How does an antibody grip a surface where acidic side chains sit among small hydrophobic patches? Covering a carboxylate costs it water, which hydrogen bonds or a positive charge must repay, while the greasy spots call for a close fit. That is the problem posed by this site on a Bradyrhizobium response regulator.

The target sequence: MAHTLNIISVVCDDQSVREPLMDMIIAAGCVAELFRSADEFLSSKSDIRTSCLIADMQLTSASGLDLYEQLIASGKTIPTILLVAGPDDDNRARALQAGVSQVLRKPFDKGELLACIKSTFKDRKTIRGRP

The starting antibody Fv: VH: EVQLVESGGGLMRPGGSLKLSCAASGFTFSKYRMSWVRQTPEKRLEWVAYISPFGLTSYYADTEKGRFTISRDNAKNTLYLQLSSLKIEDTAMYYCVRDVLSKRILDYWGQGTSVTVSS VL: DIKMTQSPSSMYASLGERVTFTCKASQDIENKLSWFQQRPGKSPKTLIYRASNLMDGVPSRFSGSGSGQDYSLTISSLEYEDMGVYFCLQAYKKPKTFGGGTKLELK

Modelled complex:
């Protein structure tokens, strides 16, 4: 019996984005944990058990990329999807070069999110070692 | 023990440029976001900018977008602030400050370096 | 930008007195407030973060309270070393903004 309980953490200060994301994650067979801010996530123990992080690029006290950098700086390699609100090619390129798994443009449908999540779990296995 | 030591301040004319430095020791510099805060002659504190642990993101207060540049060199454990097109209003004590995102805190302050802009 | 208002601008107190500083935000800042002490001729020192959490090494006579827009710092029994200027800072929304400070002087 595989106990691969995949926890997907969502960091977004907009409830109207967080709740639909939760529904999509649950429908994908994962567990969703929701956070309103970068510091709420960083101060929780969820960073230890998170399989994939979905973070909004725009947060009130930070950016989603700032959050990602803080995790890497702390020695935590959590596969990360950043949500962006428009054509932000410079931030997209910087995020991907920094090791962010995916950048997903809002608005997105369920299929786009699921594809990003699947791709992110594939990258996680590659990072953690040989299958 | 955390230590932050600023340098590079001085007396300047309007329109000039300076590069401030902050030498960090006593902690793993690359794990922390860093900020500059200044204190005017009237003793008001003004947050200036932050830079993320690896320098991929930075944010500046609205007042002088494009005139100031924050940067860091993690190999040298040094934070920088490039001040350009200096104005009399930039006269202040400039502090290097450790910025802890997880706690939303400015937890350690340097001694400051003085910048005076006068004609 | 979120405006932080501290009043009064200065106050006088005697050793051993209970002293309370106030800080008002222009909007709800969800307890993302810090307090700093600046002793004469020194750089600021952080006392309190997230409204009520005492920094390591800060004497227990200091305490912070408040929520929403209204916050307080209390010194339960004033000591000579507590003279200086006290600032608040909101770290809820960029850019971070400081209050104007309250100067504490000995009677």
């Amino acid at each position: 019996m595989a106990h691969t309980l995949n926890i997907i953490s969502v960091v977004c200060d907009d409830q109207s984005v967080r709740e639909p994301l939760m529904d999509m994650i649950i429908a994908a067979g994962c567990v969703a944990e929701l956070f309103r801010s970068a510091d709420e996530f960083l101060s929780s123990k969820s960073d230890i058990r998170t399989s994939c992080l979905i973070a909004d690029m725009q947060l009130t006290s930070a950016s989603g990329l700032d959050l990602y950098e803080q995790l890497i700086a702390s020695g935590k390699t959590i596969p990360t999807i950043l949500l962006v609100a428009g054509p932000d090619d410079d931030n997209r390129a910087r995020a991907l070069q920094a090791g962010v798994s995916q950048v997903l443009r809002k608005p997105f449908d369920k299929g786009e999110l699921l594809a990003c999540i699947k791709s992110t779990f594939k990258d996680r296995k590659t990072i953690r070692g040989r299958p | 023990e955390v230590q932050l030591v600023e340098s590079g301040g001085g007396l300047m004319r309007p329109g000039g440029s300076l590069k401030l430095s902050c030498a960090a020791s006593g902690f793993t510099f690359s794990k922390y976001r860093m900020s500059w805060v200044r204190q005017t002659p009237e003793k008001r504190l003004e947050w200036v900018a932050y830079i993320s642990p690896f320098g991929l993101t930075s944010y500046y207060a609205d007042t002088e977008k494009g005139r100031f540049t924050i940067s860091r060199d993690n190999a040298k454990n040094t934070l920088y602030l490039q001040l350009s097109s200096l104005k009399i209003e930039d006269t202040a004590m400039y502090y290097c400050v450790r910025d802890v995102l997880s706690k939303r805190i400015l937890d350690y302050w340097g001694q400051g370096t003085s910048v005076t802009v006068s004609s | 930008d979120i405006k932080m208002t501290q009043s009064p601008s200065s106050m006088y107190a005697s050793l051993g007195e209970r002293v309370t500083f106030t800080c008002k935000a222009s909007q709800d800042i969800e307890n993302k407030l810090s307090w700093f002490q600046q002793r004469p001729g020194k750089s600021p020192k952080t006392l309190i973060y997230r409204a009520s959490n005492l920094m390591d090494g800060v004497p227990s006579r200091f305490s912070g309270s408040g929520s929403g827009q209204d916050y307080s710092l209390t010194i339960s029994s004033l000591e000579y070393e507590d003279m200086g200027v006290y600032f608040c800072l909101q770290a809820y929304k960029k850019p971070k903004t400081f209050g104007g400070g309250t100067k504490l002087e000995l009677k």

Every structure and outcome here is a computer prediction, not a measurement. Antibody residues carry H: or L: for the heavy or light chain, target residues have no prefix, and numbering is sequential along each chain. Each mutant is compared with its parent, the best design so far.

What do H:P53S and H:L56E do? In CDR-H2, H:Pro53 rests on Gln70, while H:Leu56 lies against Leu65 and Glu69, its backbone hydrogen bonding to Glu69 and Arg94.

Result: The pair is predicted to be strongly deleterious, and no reliable binding pose emerges. A new carboxylate beside Glu69 may be repelled.

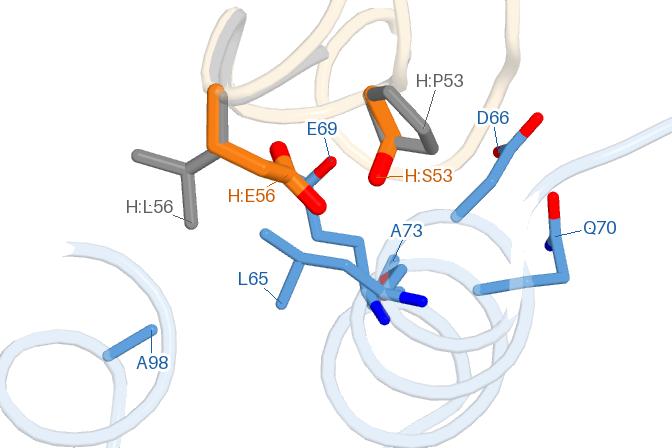
H:L56E and H:P53S on the parent's pose near Leu65, Glu69 and Gln70, with old side chains gray, new ones orange and target residues blue. The close-ups each come from a single predicted structure, whose polar contacts are dashed; the text counts only contacts that most of the models share.

How about H:F54E, H:L56H and H:R104K? H:Phe54 covers Glu69, Ile72 and Ala73, next to H:Leu56. In CDR-H3, H:Arg104 forms a salt bridge with Asp39 and a hydrogen bond with Ser61.

Result: The predicted effect is severely deleterious, leaving the complex uncertain. Trading a hydrophobic ring for an acid near Glu69 is one plausible cause.

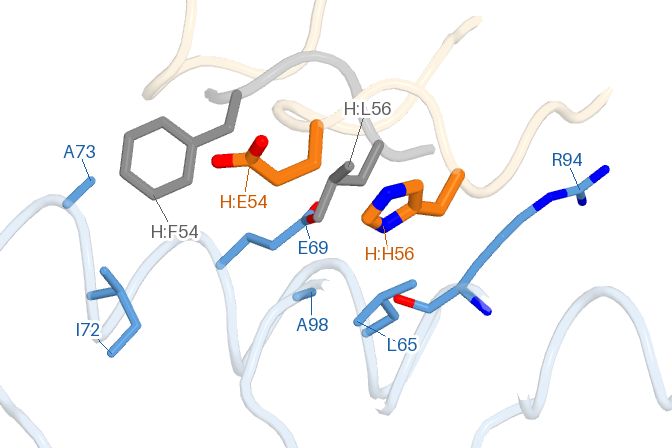
H:L56H and H:F54E beside Leu65, Glu69 and Ile72.

What happens with H:S52K, H:L101A and L:K93Q? H:Ser52 hydrogen bonds to Glu69, H:Leu101 contacts Leu42 and Ala62, and L:Lys93 grazes Thr60.

Result: This mutant is predicted to be highly deleterious, with no dependable pose. Lysine complements the nearby acids but may not fit in serine's space, and alanine offers less hydrophobic surface.

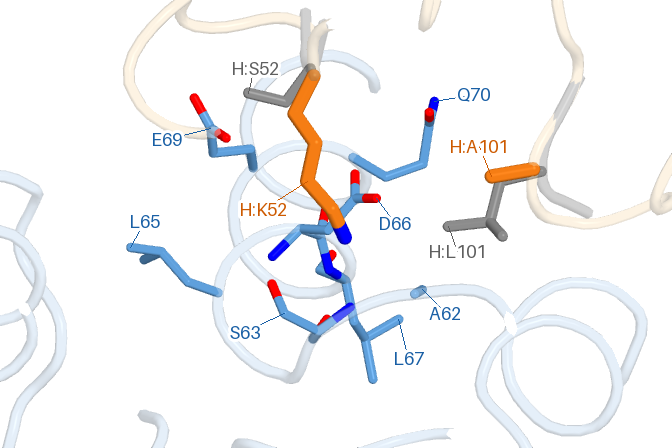
H:L101A and H:S52K on the parent's pose near Ala62, Asp66 and Glu69.

And H:S52F with H:R104K and L:K94H? The first two alter the partners of Glu69 and Asp39. L:Lys94 lies along Thr60 and Ser61, hydrogen bonding to the backbones of Thr60 and Ala62.

Result: Strongly deleterious, the prediction says, and the antibody's placement is unresolved. Phenylalanine cannot replace serine's hydroxyl, and lysine has fewer hydrogen bond donors than arginine, so either may contribute.

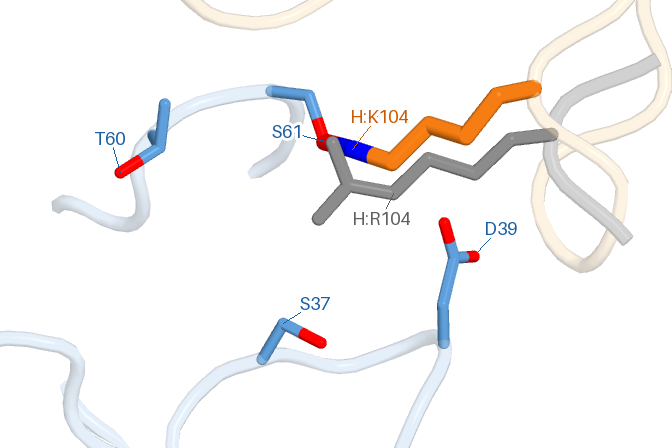
H:R104K beside Asp39, Thr60 and Ser61.

What comes of H:S102A and L:K94M? H:Ser102 sits against Leu42, and L:Lys94 follows the Thr60 to Ala62 loop.

Result: The pair is predicted to be beneficial and becomes the parent. H:Ala102 stays on Leu42 and adds a backbone hydrogen bond to Ser43. L:Met94 keeps the backbone bond to Thr60 and contact with Ser61, but loses the Ala62 bond. Less polar side chains may be cheaper to bury here, though the two effects cannot be separated.

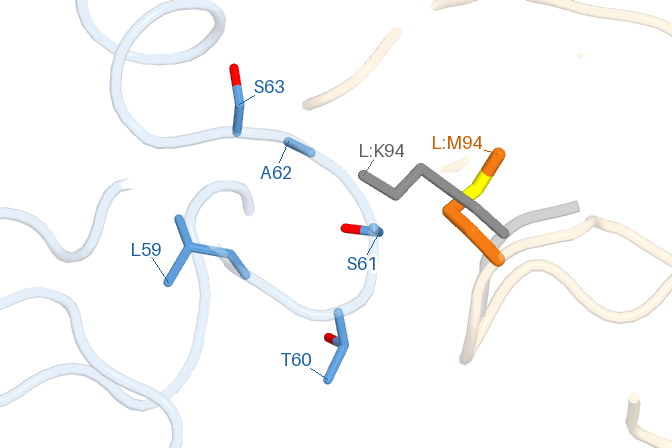
L:K94M beside Thr60, Ser61 and Ala62.

How do H:Y50K and H:L101I fare? H:Tyr50 only brushes Ser61, Ala62, Ser63 and Asp66. H:Leu101 touches Leu42, Ala62 and Gln70 in this parent.

Result: They are predicted to be strongly deleterious. H:Lys50 gains a salt bridge with Asp66 and a hydrogen bond to the Ser61 backbone, while H:Ile101 loses Ala62. Crowding a second positive charge beside H:Arg33, already paired with Asp66, may cost more than it returns.

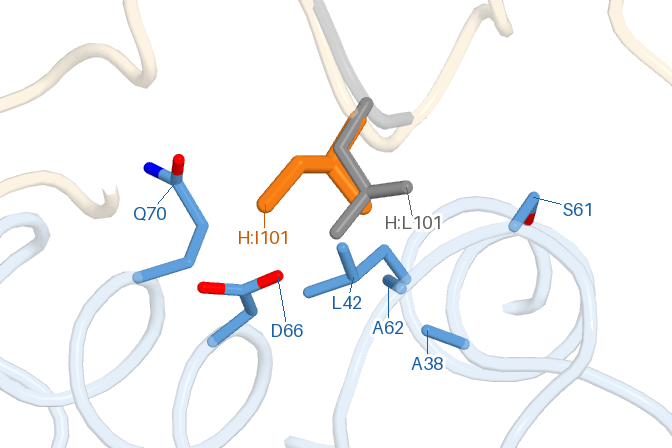
H:L101I among Leu42, Ala62 and Gln70.

What about H:Y50I, H:L56A and L:Y92N? H:Tyr50 skims the Ser61 loop, H:Leu56 covers Leu65 and Glu69, and L:Tyr92 lightly touches Arg36, Thr60 and Ser61.

Result: The trio is predicted to be deleterious. H:Ile50 makes no lasting contact, and L:Asn92 no longer reaches Arg36. H:Ala56 still meets Leu65 and Glu69, but presumably covers less of them.

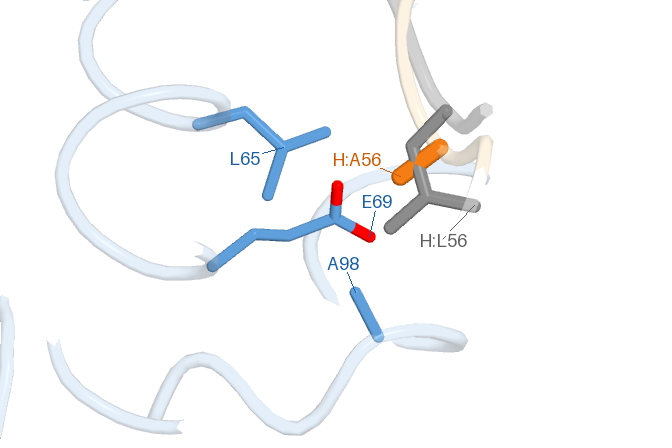
H:L56A beside Leu65, Glu69 and Ala98.

What follows from H:S52D and H:L56P? H:Ser52 sits against Asp66 and bonds to Glu69, while the backbone of H:Leu56 bonds to Arg94.

Result: A heavily deleterious effect is predicted, without a credible pose. Aspartate would face two acids, and proline both restricts the loop and removes a backbone NH donor.

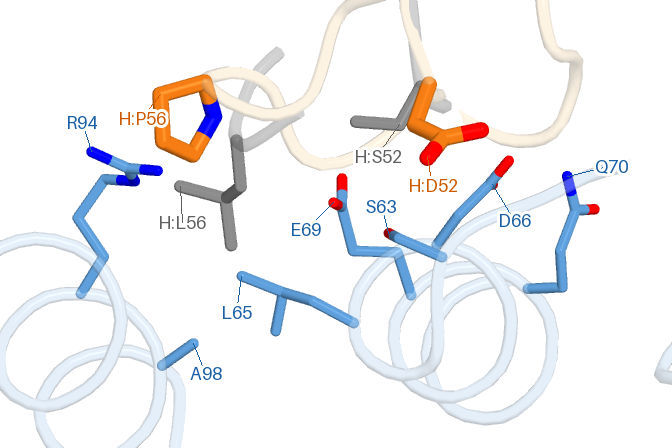
H:S52D and H:L56P on the parent's pose near Asp66, Glu69 and Arg94.

Where do H:F54R, H:L101R and H:R104E lead? H:Phe54 and H:Leu101 cover the patches at Ile72 and Leu42, and H:Arg104 pairs with Asp39.

Result: The combination is predicted to be strongly deleterious, and no clear complex forms. It probably suffers twice, putting charges on hydrophobic patches and turning a salt bridge into a repulsion.

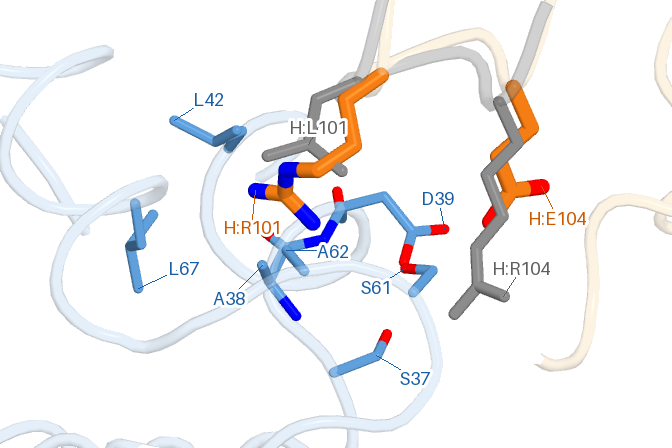
H:L101R and H:R104E on the parent's pose near Leu42 and Asp39.

What do H:S30W, H:K31L and H:R33Y change? In CDR-H1, H:Ser30 grazes Ala73 and H:Lys31 leans on it. H:Arg33 makes a salt bridge with Asp66 and bonds to the Ser61 backbone.

Result: These are predicted to be severely deleterious, with the pose left in doubt. Depriving Asp66 of its countercharge is a likely factor, though the added bulk could also matter.

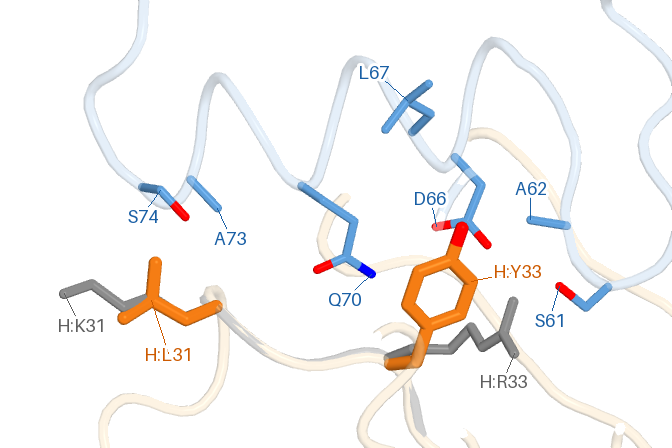
H:R33Y and H:K31L on the parent's pose near Ser61, Asp66 and Ala73.

How does the site take H:L56M, H:A102N and L:A91N? H:Leu56 lies on Leu65 and Glu69, H:Ala102 contacts Leu42 and Ser43, and L:Ala91 just reaches Ser61.

Result: The prediction is deleterious. Both asparagines keep their predecessors' contacts. H:Met56 reaches Ala98 and bonds to Glu69 through its backbone, but gives up Leu65 and the Arg94 bond, which may explain the setback.

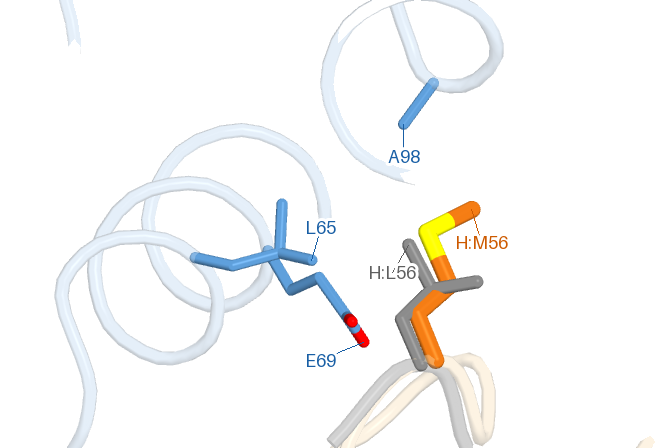
H:L56M beside Leu65, Glu69 and Ala98.

What about H:L56Y with L:K32Y? H:Leu56 again starts on Leu65 and Glu69, and L:Lys32 in CDR-L1 makes only glancing contact with Asp39.

Result: This mutant is predicted to be beneficial and takes over as parent. H:Tyr56 holds Leu65 and Glu69, extends to Gln97 and Ala98, and makes backbone bonds to Glu69 and Arg94. L:Tyr32 lies against Asp39 and hydrogen bonds to it. Either ring could help by filling space at the edge of the interface.

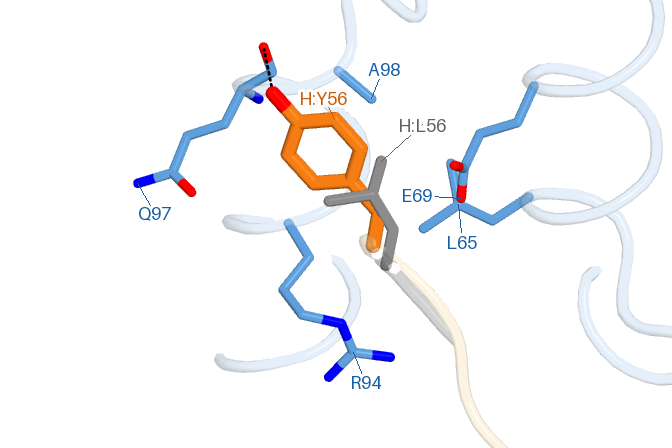
H:L56Y among Leu65, Glu69, Arg94, Gln97 and Ala98.

What happens with H:R33W and H:L101Q? H:Arg33 engages Asp66 and Ser61, while H:Leu101 now contacts Ala38, Leu42, Ala62 and Asp66.

Result: The pair is predicted to be strongly deleterious, and the antibody docks differently. H:Trp33 meets Gln58, Ala62 and Ser63 and bonds to the Leu59 backbone, while H:Gln101 bonds to Gln58. These contacts apparently cannot replace the salt bridge and the hydrophobic hold on Leu42.

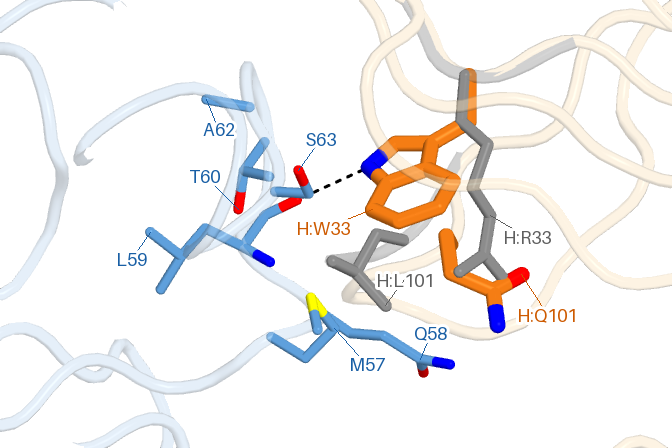
H:R33W and H:L101Q near Gln58, Leu59 and Ala62, with the parent overlaid on the mutant's pose.

And H:Y50S, H:P53A and H:F54L? In this parent H:Tyr50 hydrogen bonds to Asp66, H:Pro53 rests on Glu69, and H:Phe54 spans Glu69, Ile72 and Ala73.

Result: Together they are predicted to be beneficial, giving a new parent. H:Ser50 has no persistent contact and H:Ala53 only light ones. H:Leu54 keeps Ile72 and Glu69, including its backbone bond. Meanwhile H:Ser52 and H:Thr57 settle against Asp66, and H:Tyr59 against Ala62. Smaller side chains may let CDR-H2 seat more closely, though no single mutation can be credited.

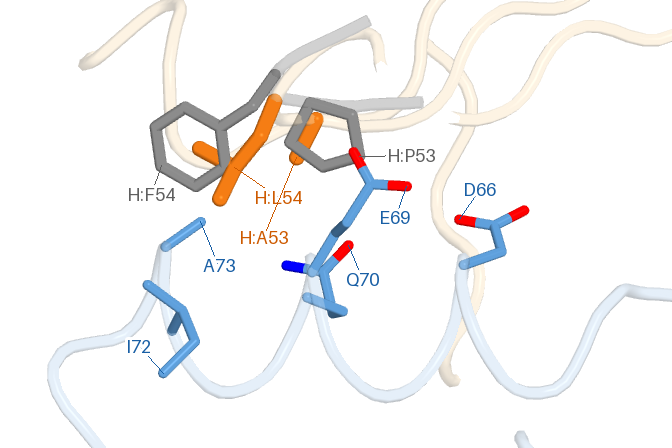
H:F54L and H:P53A beside Glu69, Gln70, Ile72 and Ala73.

What do H:T57I and H:Y59N do? H:Thr57 touches Asp66 and hydrogen bonds to Glu69. H:Tyr59 lies on Ala62 and bonds to Asp66 and the Ser63 backbone.

Result: The change is predicted to be neutral, so the parent stays. H:Ile57 contacts Leu65 instead, and H:Asn59 scarcely reaches Asp66. The contacts do not readily explain why losing those bonds costs so little.

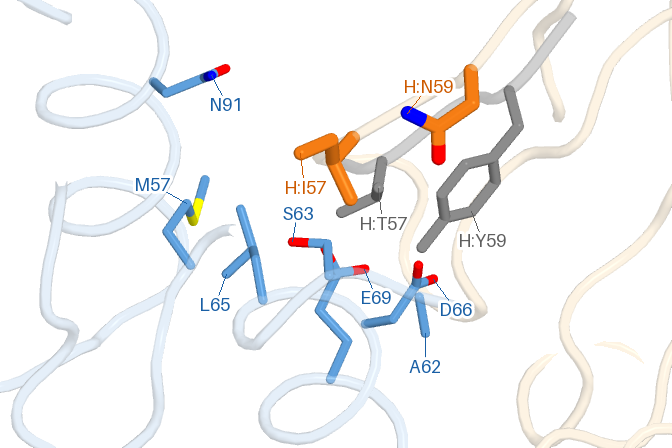
H:T57I and H:Y59N near Ala62, Leu65, Asp66 and Glu69.

The best design overall carries H:Y50S, H:P53A, H:F54L, H:L56Y, H:S102A, L:K32Y and L:K94M. It is predicted to bind far better than the starting antibody, through a confidently modelled interface.

Its sequence: VH: EVQLVESGGGLMRPGGSLKLSCAASGFTFSKYRMSWVRQTPEKRLEWVASISALGYTSYYADTEKGRFTISRDNAKNTLYLQLSSLKIEDTAMYYCVRDVLAKRILDYWGQGTSVTVSS VL: DIKMTQSPSSMYASLGERVTFTCKASQDIENYLSWFQQRPGKSPKTLIYRASNLMDGVPSRFSGSGSGQDYSLTISSLEYEDMGVYFCLQAYKMPKTFGGGTKLELK

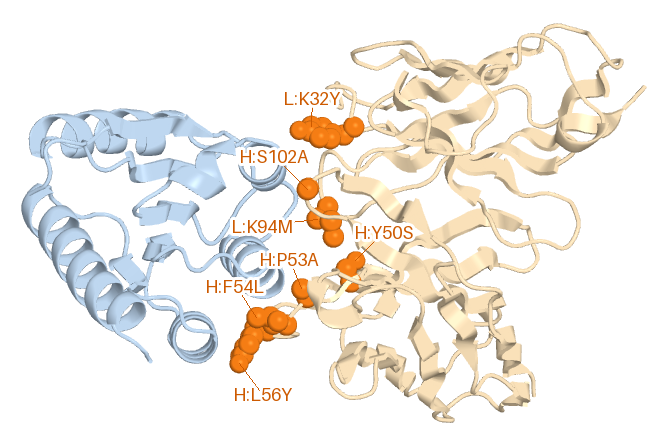
The final complex, with the target pale blue, the antibody pale orange and side chains that differ from the start as orange spheres.

So what does this target want? Every mutant combines several mutations, so lessons about single positions are inferences. The predictions favor a well-placed partner for each acid: H:Arg33 for Asp66, H:Arg104 and L:Tyr32 for Asp39, and the small hydroxyl of H:Ser52 plus the CDR-H2 backbone for Glu69. L:Glu30 supplies the opposite charge for Arg36.

Around those anchors they favor hydrophobic cover: H:Leu101 and H:Ala102 on Leu42, H:Leu54 on Ile72, L:Met94 on Ser61, and the ring of H:Tyr56 stretching from Leu65 to Ala98. Small residues suit H:50 and H:53 alongside H:Leu54, while H:57 and H:59 appear more tolerant.

The predictions argue against acids facing Asp39, Asp66 or Glu69, charges on the hydrophobic patches, bulk at H:52, proline at H:56, and replacing either anchoring arginine. Even an extra salt bridge, like that of H:Lys50, is no guarantee of better predicted binding.